The target is a cytochrome c from Pseudomonadota, a member of a family of heme proteins that carry electrons. The site combines helical surface with neighbouring loops, offering polar side chains, exposed backbone and hydrophobic patches.

Target sequence: MQASLRISVVFCALAAAQIASAQDRSSIGAGAEVYQTHCAACHGERLVNTGSTFDLRRLRADERPRFDKATKEGKGQMPAWGGVLSAEEFDQLWAYVRSKADD

Starting binder: SPEEFYRRVMREVPKAISKALRTGTREASREAVRIARRRRAPAQLRELLEMYLRHHENARRNAEREGGPQGRRAAAYARRKIRILRRLLRLLA

Folding the sequences together gives this model.
């Protein structure tokens, strides 16, 4: 009984980790599409900065509120995106930015 | 529904613009205009093109003000995008 319970718990933990990892990759993939469609022309292909915009790879993990404010409301020369992108697409975009972040 | 139509258009048209901006080919530019016309969305295409154009014109000016090798590279990048965007606007007219 204990050996069967331990095997079941490990299997469930491994399955949950595999599902979570697949969901993370899906969000990163969707975010890359959003980025390529709306951001790359200004911020550079695959987040490789071209020198004319803020380097998004410099955003820290705890700076989601800064990212949200700047992207949704606009900042300086960047127009507001809040009327164009959905909440899900902002989440996906953040996931993609985090996947390439310097920190 | 009108909302579903808008969402579908706003997925296809920007994707075609992105391809035209990335590749720079005349064929990709013509395809973007074809898609927007097929979806009855030339106004949405024009609005997006004008927004991107303003952005890259600002970026070019800032890069030129910054100067140096990095400023020259950023200005050249912006000028390339401006040329493609202006071609798209001409094709749409």
């Amino acid at each position: 009984m204990q050996a069967s319970l331990r095997i079941s718990v490990v299997f469930c933990a491994l399955a949950a980790a595999q599902i979570a990892s697949a969901q993370d990759r899906s969000s990163i993939g969707a975010g890359a599409e959003v980025y390529q469609t709306h951001c790359a022309a200004c911020h550079g292909e695959r987040l490789v900065n071209t020198g004319s915009t803020f380097d998004l790879r410099r955003l820290r993990a705890d700076e989601r509120p800064r990212f949200d404010k700047a992207t949704k409301e606009g900042k300086g020369q960047m127009p507001a995106w809040g009327g164009v992108l959905s909440a899900e697409e902002f989440d996906q975009l953040w996931a993609y930015v985090r996947s390439k972040a310097d920190d | 529904s009108p909302e579903e139509f808008y969402r579908r258009v706003m997925r296809e048209v920007p994707k075609a613009i992105s391809k035209a901006l990335r590749t720079g080919t005349r064929e990709a530019s013509r395809e973007a205009v074809r898609i927007a016309r097929r979806r009855r969305a030339p106004a949405q295409l024009r609005e997006l093109l004008e927004m991107y154009l303003r952005h890259h014109e600002n970026a070019r000016r800032n890069a030129e003000r910054e100067g140096g090798p990095q400023g020259r590279r950023a200005a050249a990048y912006a000028r390339r995008k401006i040329r493609i965007l202006r071609r798209l606007l001409r094709l749409l007219a």

Every structure and binding outcome here is computed rather than measured. Each trial alters the binder and is compared with the best design so far.

## Trial 1: Position 11

Swapping arginine 11 to lysine in helix 1 decreases predicted affinity. Arg11 has no steady target contact in the starting model, and the variant cannot be placed confidently, so the contacts leave this loss unexplained. Arginine stays.

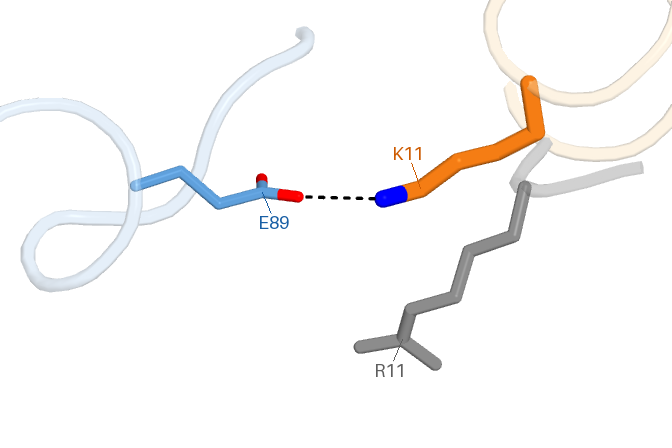
Arginine 11 to lysine near target Glu89, with the old side chain gray, the new one orange and target residues blue. Only one of the repeated predictions is pictured each time, with dashes for its possible hydrogen bonds; the text goes by what most predictions agree on, which may be fewer bonds.

## Trial 2: Positions 14 and 74

With proline 14 to methionine in helix 1 and alanine 74 to arginine in helix 4, the binder is predicted to bind more tightly. Pro14 packs against target His38, while the longer Met14 also reaches Trp81. Ala74 only grazes target Thr50, whereas Arg74 hydrogen-bonds to its backbone and packs against Thr50 and Gly51. Either swap could be responsible, and both carry forward.

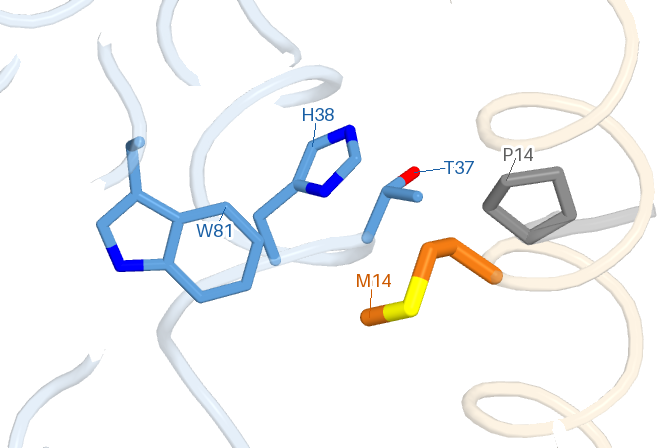
Proline 14 to methionine, with target Thr37, His38 and Trp81.

## Trial 3: Position 59

Changing alanine 59 to glutamine in helix 3 makes predicted binding weaker. Ala59 brushes target Ser52. Gln59 hydrogen-bonds to target Thr50, and binder His55 gains a bond to the target's Cys42 backbone. However, binder Ser18 loses its bond to target Gln36's side chain, and binder Arg74 stops packing on Thr50. New hydrogen bonds need not mean a net gain, and alanine remains.

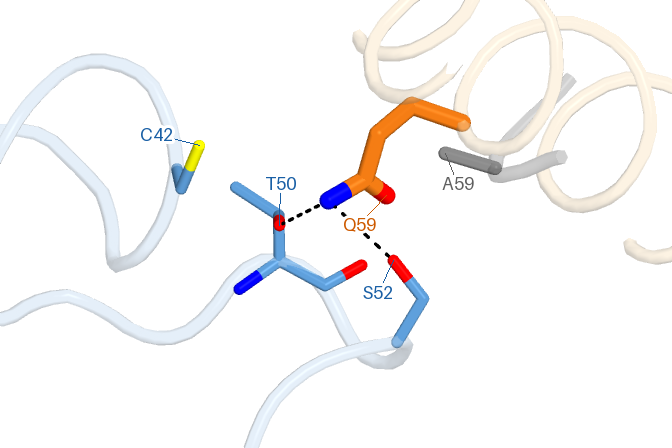
Alanine 59 to glutamine, with target Cys42, Thr50 and Ser52.

## Trial 4: Position 21

With leucine 21 to alanine in helix 1, the modelled interaction gets much weaker. Leu21 makes only slight contact with target Ala41, yet the variant has no reliable binding pose. Leucine may support the binder's own helix packing, and it is retained.

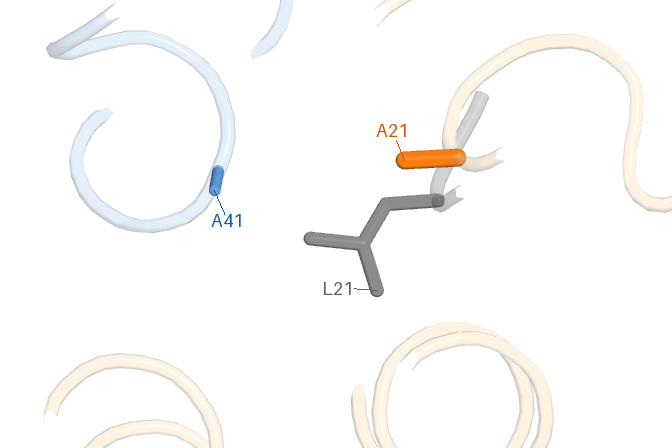
Leucine 21 to alanine, with target Ala41.

## Trial 5: Position 52

Swapping tyrosine 52 to methionine in helix 3 leaves predicted affinity about the same. The ring packs against target Ala41 and Cys42, while methionine just skims Ala41, and binder Met14 loses target Trp81. Another large hydrophobic side chain seems tolerable, but tyrosine is kept.

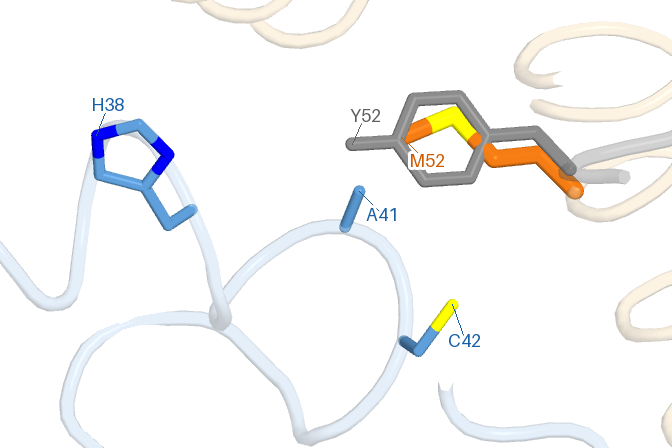
Tyrosine 52 to methionine, with target His38, Ala41 and Cys42.

## Trial 6: Position 56

Changing histidine 56 to asparagine in helix 3 yields a design predicted to bind more weakly. His56 hydrogen-bonds to the backbone of target Ala41, which Asn56 hardly contacts. Asparagine can form such bonds but is probably too short here, and histidine stays.

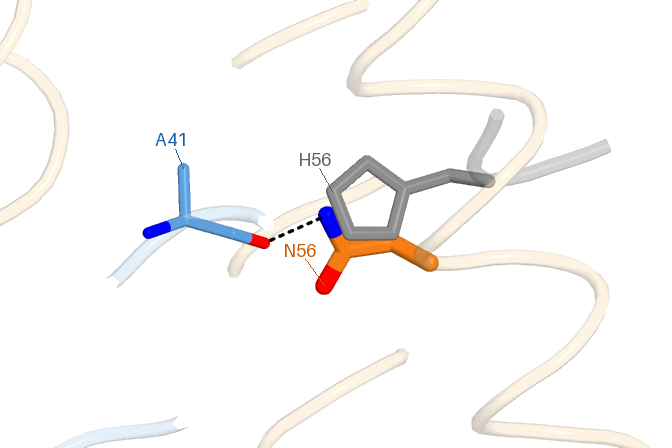
Histidine 56 to asparagine, with target Ala41.

## Trial 7: Positions 6 and 59

Together, tyrosine 6 to aspartate in helix 1 and alanine 59 to arginine in helix 3 sharply decrease predicted affinity. The original residues lightly touch target Gly83 and Ser52, respectively, and the variant has no dependable pose. Both swaps introduce charge, but their effects cannot be separated. Neither is kept.

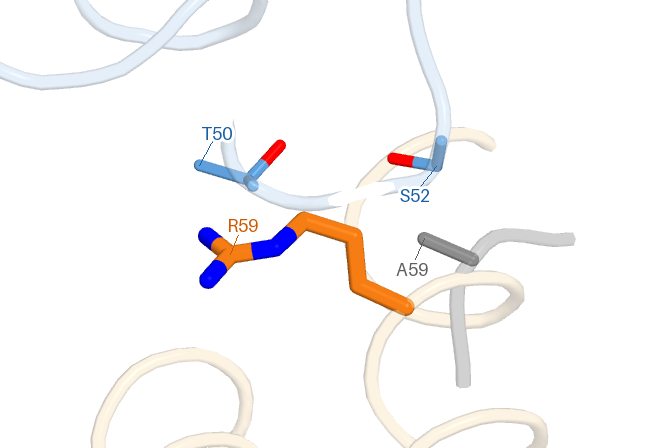
Alanine 59 to arginine, with target Thr50 and Ser52.

## Trial 8: Position 59

Predicted binding is much weaker with alanine 59 to tyrosine. Alanine's light contact with target Ser52 gives way to an uncertain complex. Every larger residue tried here accompanies a loss, suggesting little room beside this target loop. Alanine stays.

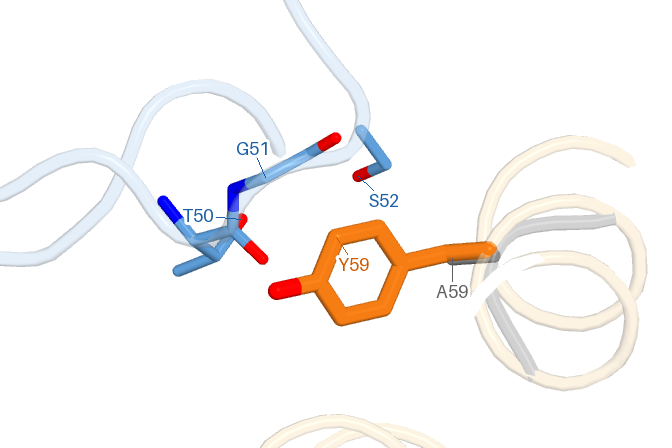
Alanine 59 to tyrosine, laid onto the earlier design's pose, with target Thr50, Gly51 and Ser52.

## Trial 9: Position 15

Swapping lysine 15 to glutamate in helix 1 weakens the modelled interaction. Glu15 packs against target Thr37, which lysine only brushes, and binder Arg7 gains target Gly83. Binder Ser18, however, loses its bond to target Gln36's side chain. The reversed charge may also suit the target's nearby acidic residues poorly. Lysine remains.

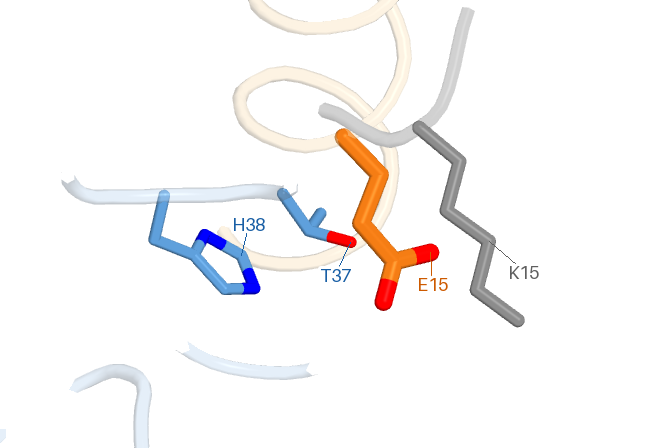
Lysine 15 to glutamate, with target Thr37 and His38.

## Trial 10: Positions 52 and 74

With tyrosine 52 to aspartate and arginine 74 to aspartate, the binder is predicted to bind far more weakly. No confident pose emerges. Short, negative side chains probably cannot replace tyrosine's packing on target Ala41 and Cys42 or arginine's bond to the target's Thr50 backbone. Their separate effects are unknown, and both are dropped.

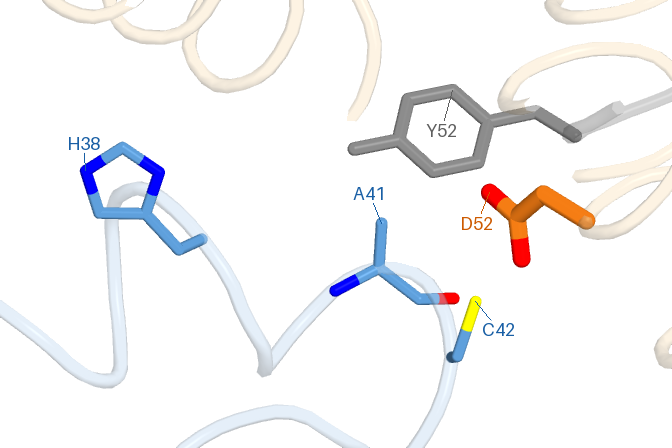
Tyrosine 52 to aspartate, with target His38, Ala41 and Cys42.

## Trial 11: Positions 14 and 58

Combining methionine 14 to threonine with asparagine 58 to histidine in helix 3 leaves predicted binding essentially unchanged. Position 14 trades packing on target His38 and Trp81 for a hydrogen bond to His38, while position 58 loses its bond to target Gln77. Binder Arg7 and Arg11 gain packing on target Gly83 and Val84, and binder Ser18 exchanges target Gln36's side chain for Thr37's backbone. Gains and losses may cancel, and neither swap is adopted.

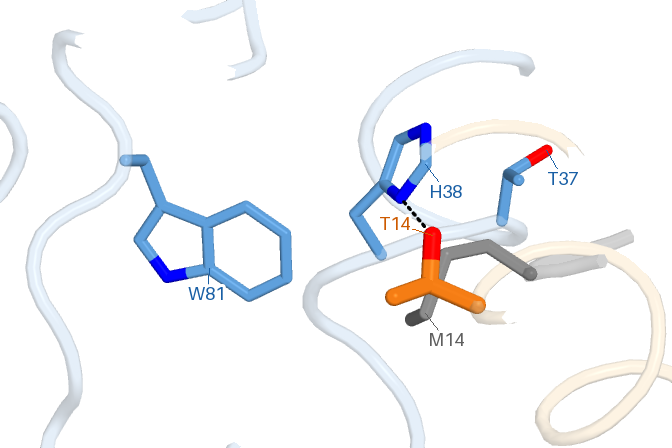
Methionine 14 to threonine, with target Thr37, His38 and Trp81.

## Trial 12: Position 74

Predicted affinity decreases on changing arginine 74 to leucine. Leucine still packs against target Thr50, but cannot hydrogen-bond to its backbone and misses Gly51. Binder Ser18 also loses its bond to target Gln36's side chain. This loop appears to prefer a long hydrogen-bond donor, and arginine stays.

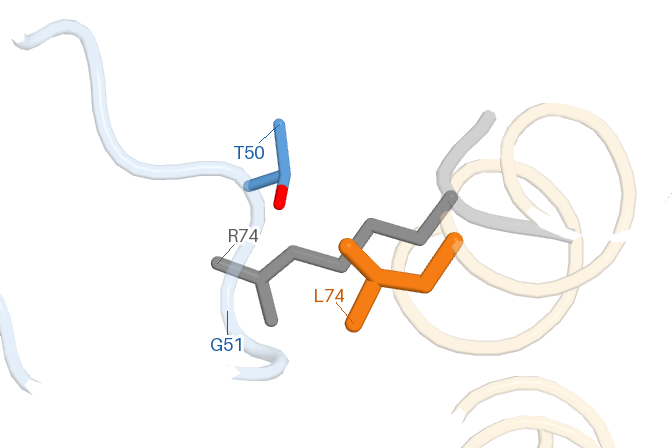
Arginine 74 to leucine, with target Thr50 and Gly51.

## Trial 13: Position 11

Swapping arginine 11 to methionine makes the modelled interaction far weaker. In the best design so far, Arg11 forms a salt bridge with target Glu89. Neutral methionine cannot, which may explain why the variant has no reliable pose. Arginine is retained.

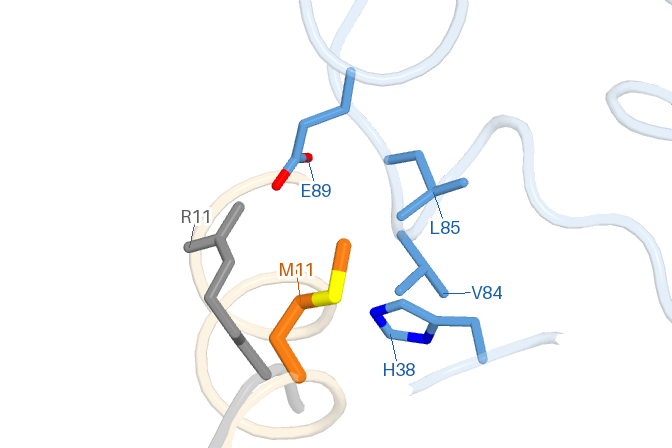
Arginine 11 to methionine, laid onto the earlier design's pose, with target His38, Val84, Leu85 and Glu89.

## Trial 14: Position 51

Changing methionine 51 to valine in helix 3 makes predicted binding much stronger. Met51 packs against target Pro79, whereas Val51 only grazes Pro79 and Gln77. Binder Leu48 now packs against target Pro79 and Trp81, and binder Tyr52 hydrogen-bonds to the target's His38 backbone. Although binder Met14 and Arg74 lose packing on target Trp81 and Thr50, respectively, the smaller residue seems to let helix 3 settle closer. Valine carries forward.

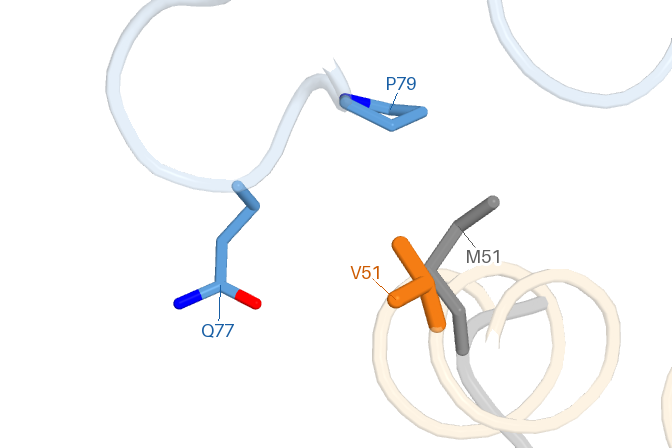
Methionine 51 to valine, with target Gln77 and Pro79.

## Trial 15: Position 55

With histidine 55 to phenylalanine in helix 3, predicted affinity increases. Both rings pack against target Cys42 and Ser52, but phenylalanine adds Thr53 and Gln77. The larger, nonpolar ring probably fills this space more completely, and it is kept.

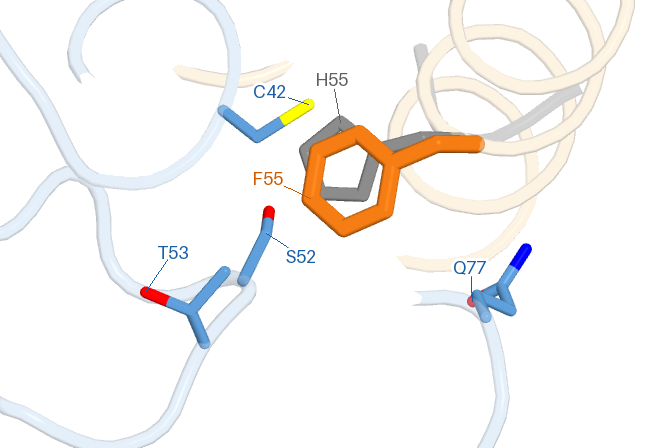
Histidine 55 to phenylalanine, with target Cys42, Ser52, Thr53 and Gln77.

## Trial 16: Positions 11 and 56

Pairing arginine 11 to lysine with histidine 56 to tryptophan makes predicted binding much weaker. Lysine preserves the salt bridge to target Glu89, while tryptophan trades the bond to target Ala41's backbone for packing on Cys42 and Ser52. Binder Met14 regains target Trp81, but binder Leu48 and Tyr52 lose the contacts gained in trial 14. This pair alone cannot apportion the loss, and both swaps are dropped.

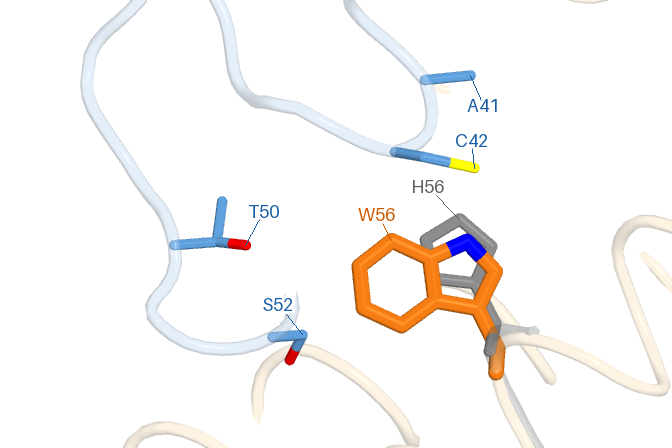
Histidine 56 to tryptophan, with target Ala41, Cys42, Thr50 and Ser52.

## Trial 17: Positions 35 and 56

The modelled interaction gets weaker with isoleucine 35 to valine in helix 2 and histidine 56 to tryptophan. Neither residue at position 35 steadily contacts the target. Trp56 packs against target Cys42 instead of bonding to Ala41. Binder Leu48 loses target Pro79 and Trp81, and binder Val51 loses its packing on Pro79. Neither swap is kept.

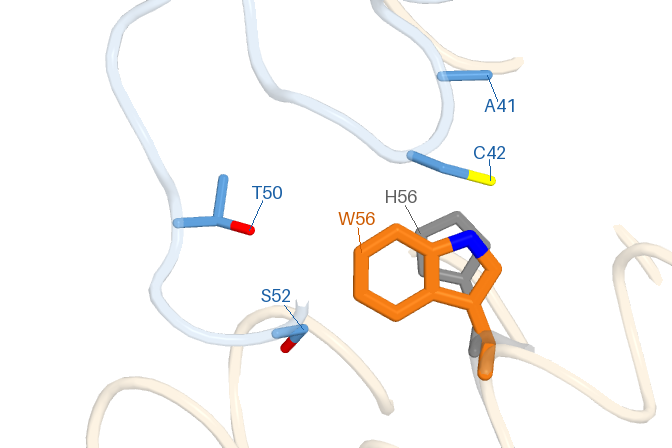
Histidine 56 to tryptophan, with target Ala41, Cys42, Thr50 and Ser52.

## Trial 18: Position 11

On its own, arginine 11 to lysine decreases predicted affinity. The salt bridge to target Glu89 survives, and binder Arg74 regains packing on target Thr50. Yet binder Leu48, Val51 and Tyr52 lose contacts with target Trp81, Pro79 and His38, respectively. Charge alone seems insufficient, and arginine's longer reach and broader tip may steady the pose. It stays.

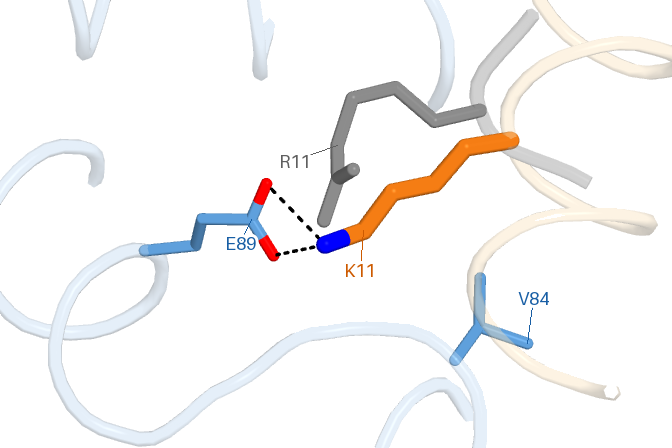
Arginine 11 to lysine, with target Val84 and Glu89.

## Trial 19: Position 56

With histidine 56 to tryptophan alone, the binder is predicted to bind more weakly. Tryptophan keeps the bond to target Ala41's backbone and adds packing on Cys42, but binder Ser18 loses packing on target Thr37. Binder Leu48 leaves target Pro79 and Trp81, as in every Trp56 variant, suggesting that the bulky ring displaces helix 3. Histidine remains.

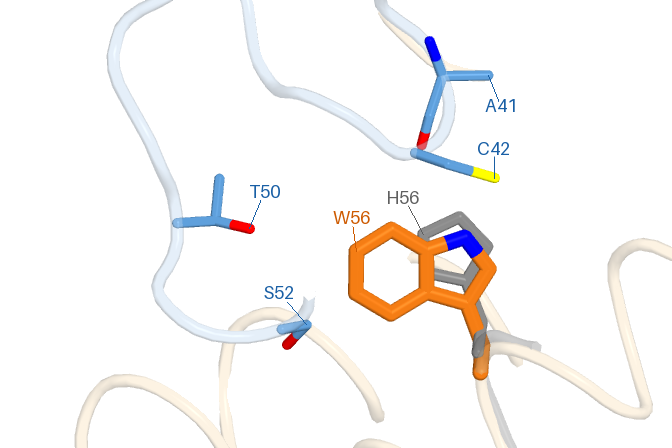
Histidine 56 to tryptophan, with target Ala41, Cys42, Thr50 and Ser52.

## What the target wants

The best design overall comes from trial 15 and carries Met14, Val51, Phe55 and Arg74. It is predicted to bind much more tightly than the starting binder, with a confidently modelled interface.

Final binder: SPEEFYRRVMREVMKAISKALRTGTREASREAVRIARRRRAPAQLRELLEVYLRFHENARRNAEREGGPQGRRRAAYARRKIRILRRLLRLLA

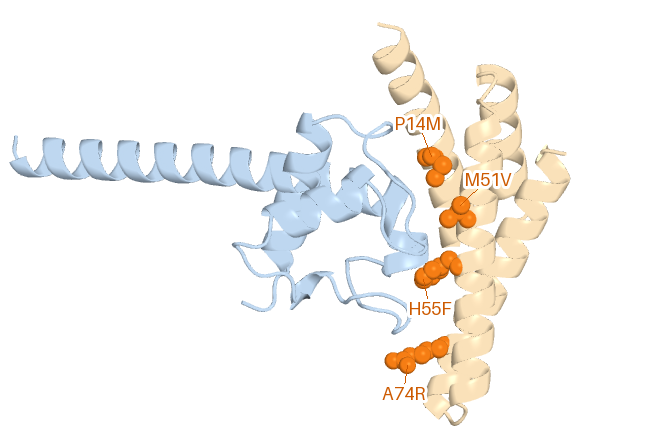
The final complex, with the target pale blue, the binder pale orange and side chains that differ from the start as orange spheres.

On binder helix 3, the predictions favor well-fitted hydrophobic side chains: a compact Val51 alongside Leu48 at the target's Pro79 and Trp81 patch, Tyr52 against target Ala41 and Trp81, and Phe55 among target Cys42, Ser52, Thr53 and Gln77.

Around that core, they favor polar groups of suitable length. Binder Arg11 pairs with target Glu89, while binder Ser18, His56 and Arg74 hydrogen-bond to the backbones of target Gln36, Ala41 and Thr50, respectively. Binder position 14, facing target His38, appears more tolerant.

In the binder, the predictions argue against enlarging Ala59, shrinking Leu21, replacing Arg11 even with lysine, or putting asparagine or tryptophan at 56. They also disfavor glutamate at 15, leucine at 74 and aspartates at 52 and 74 together. Above all, they favor side chains that fit without dislodging contacts elsewhere.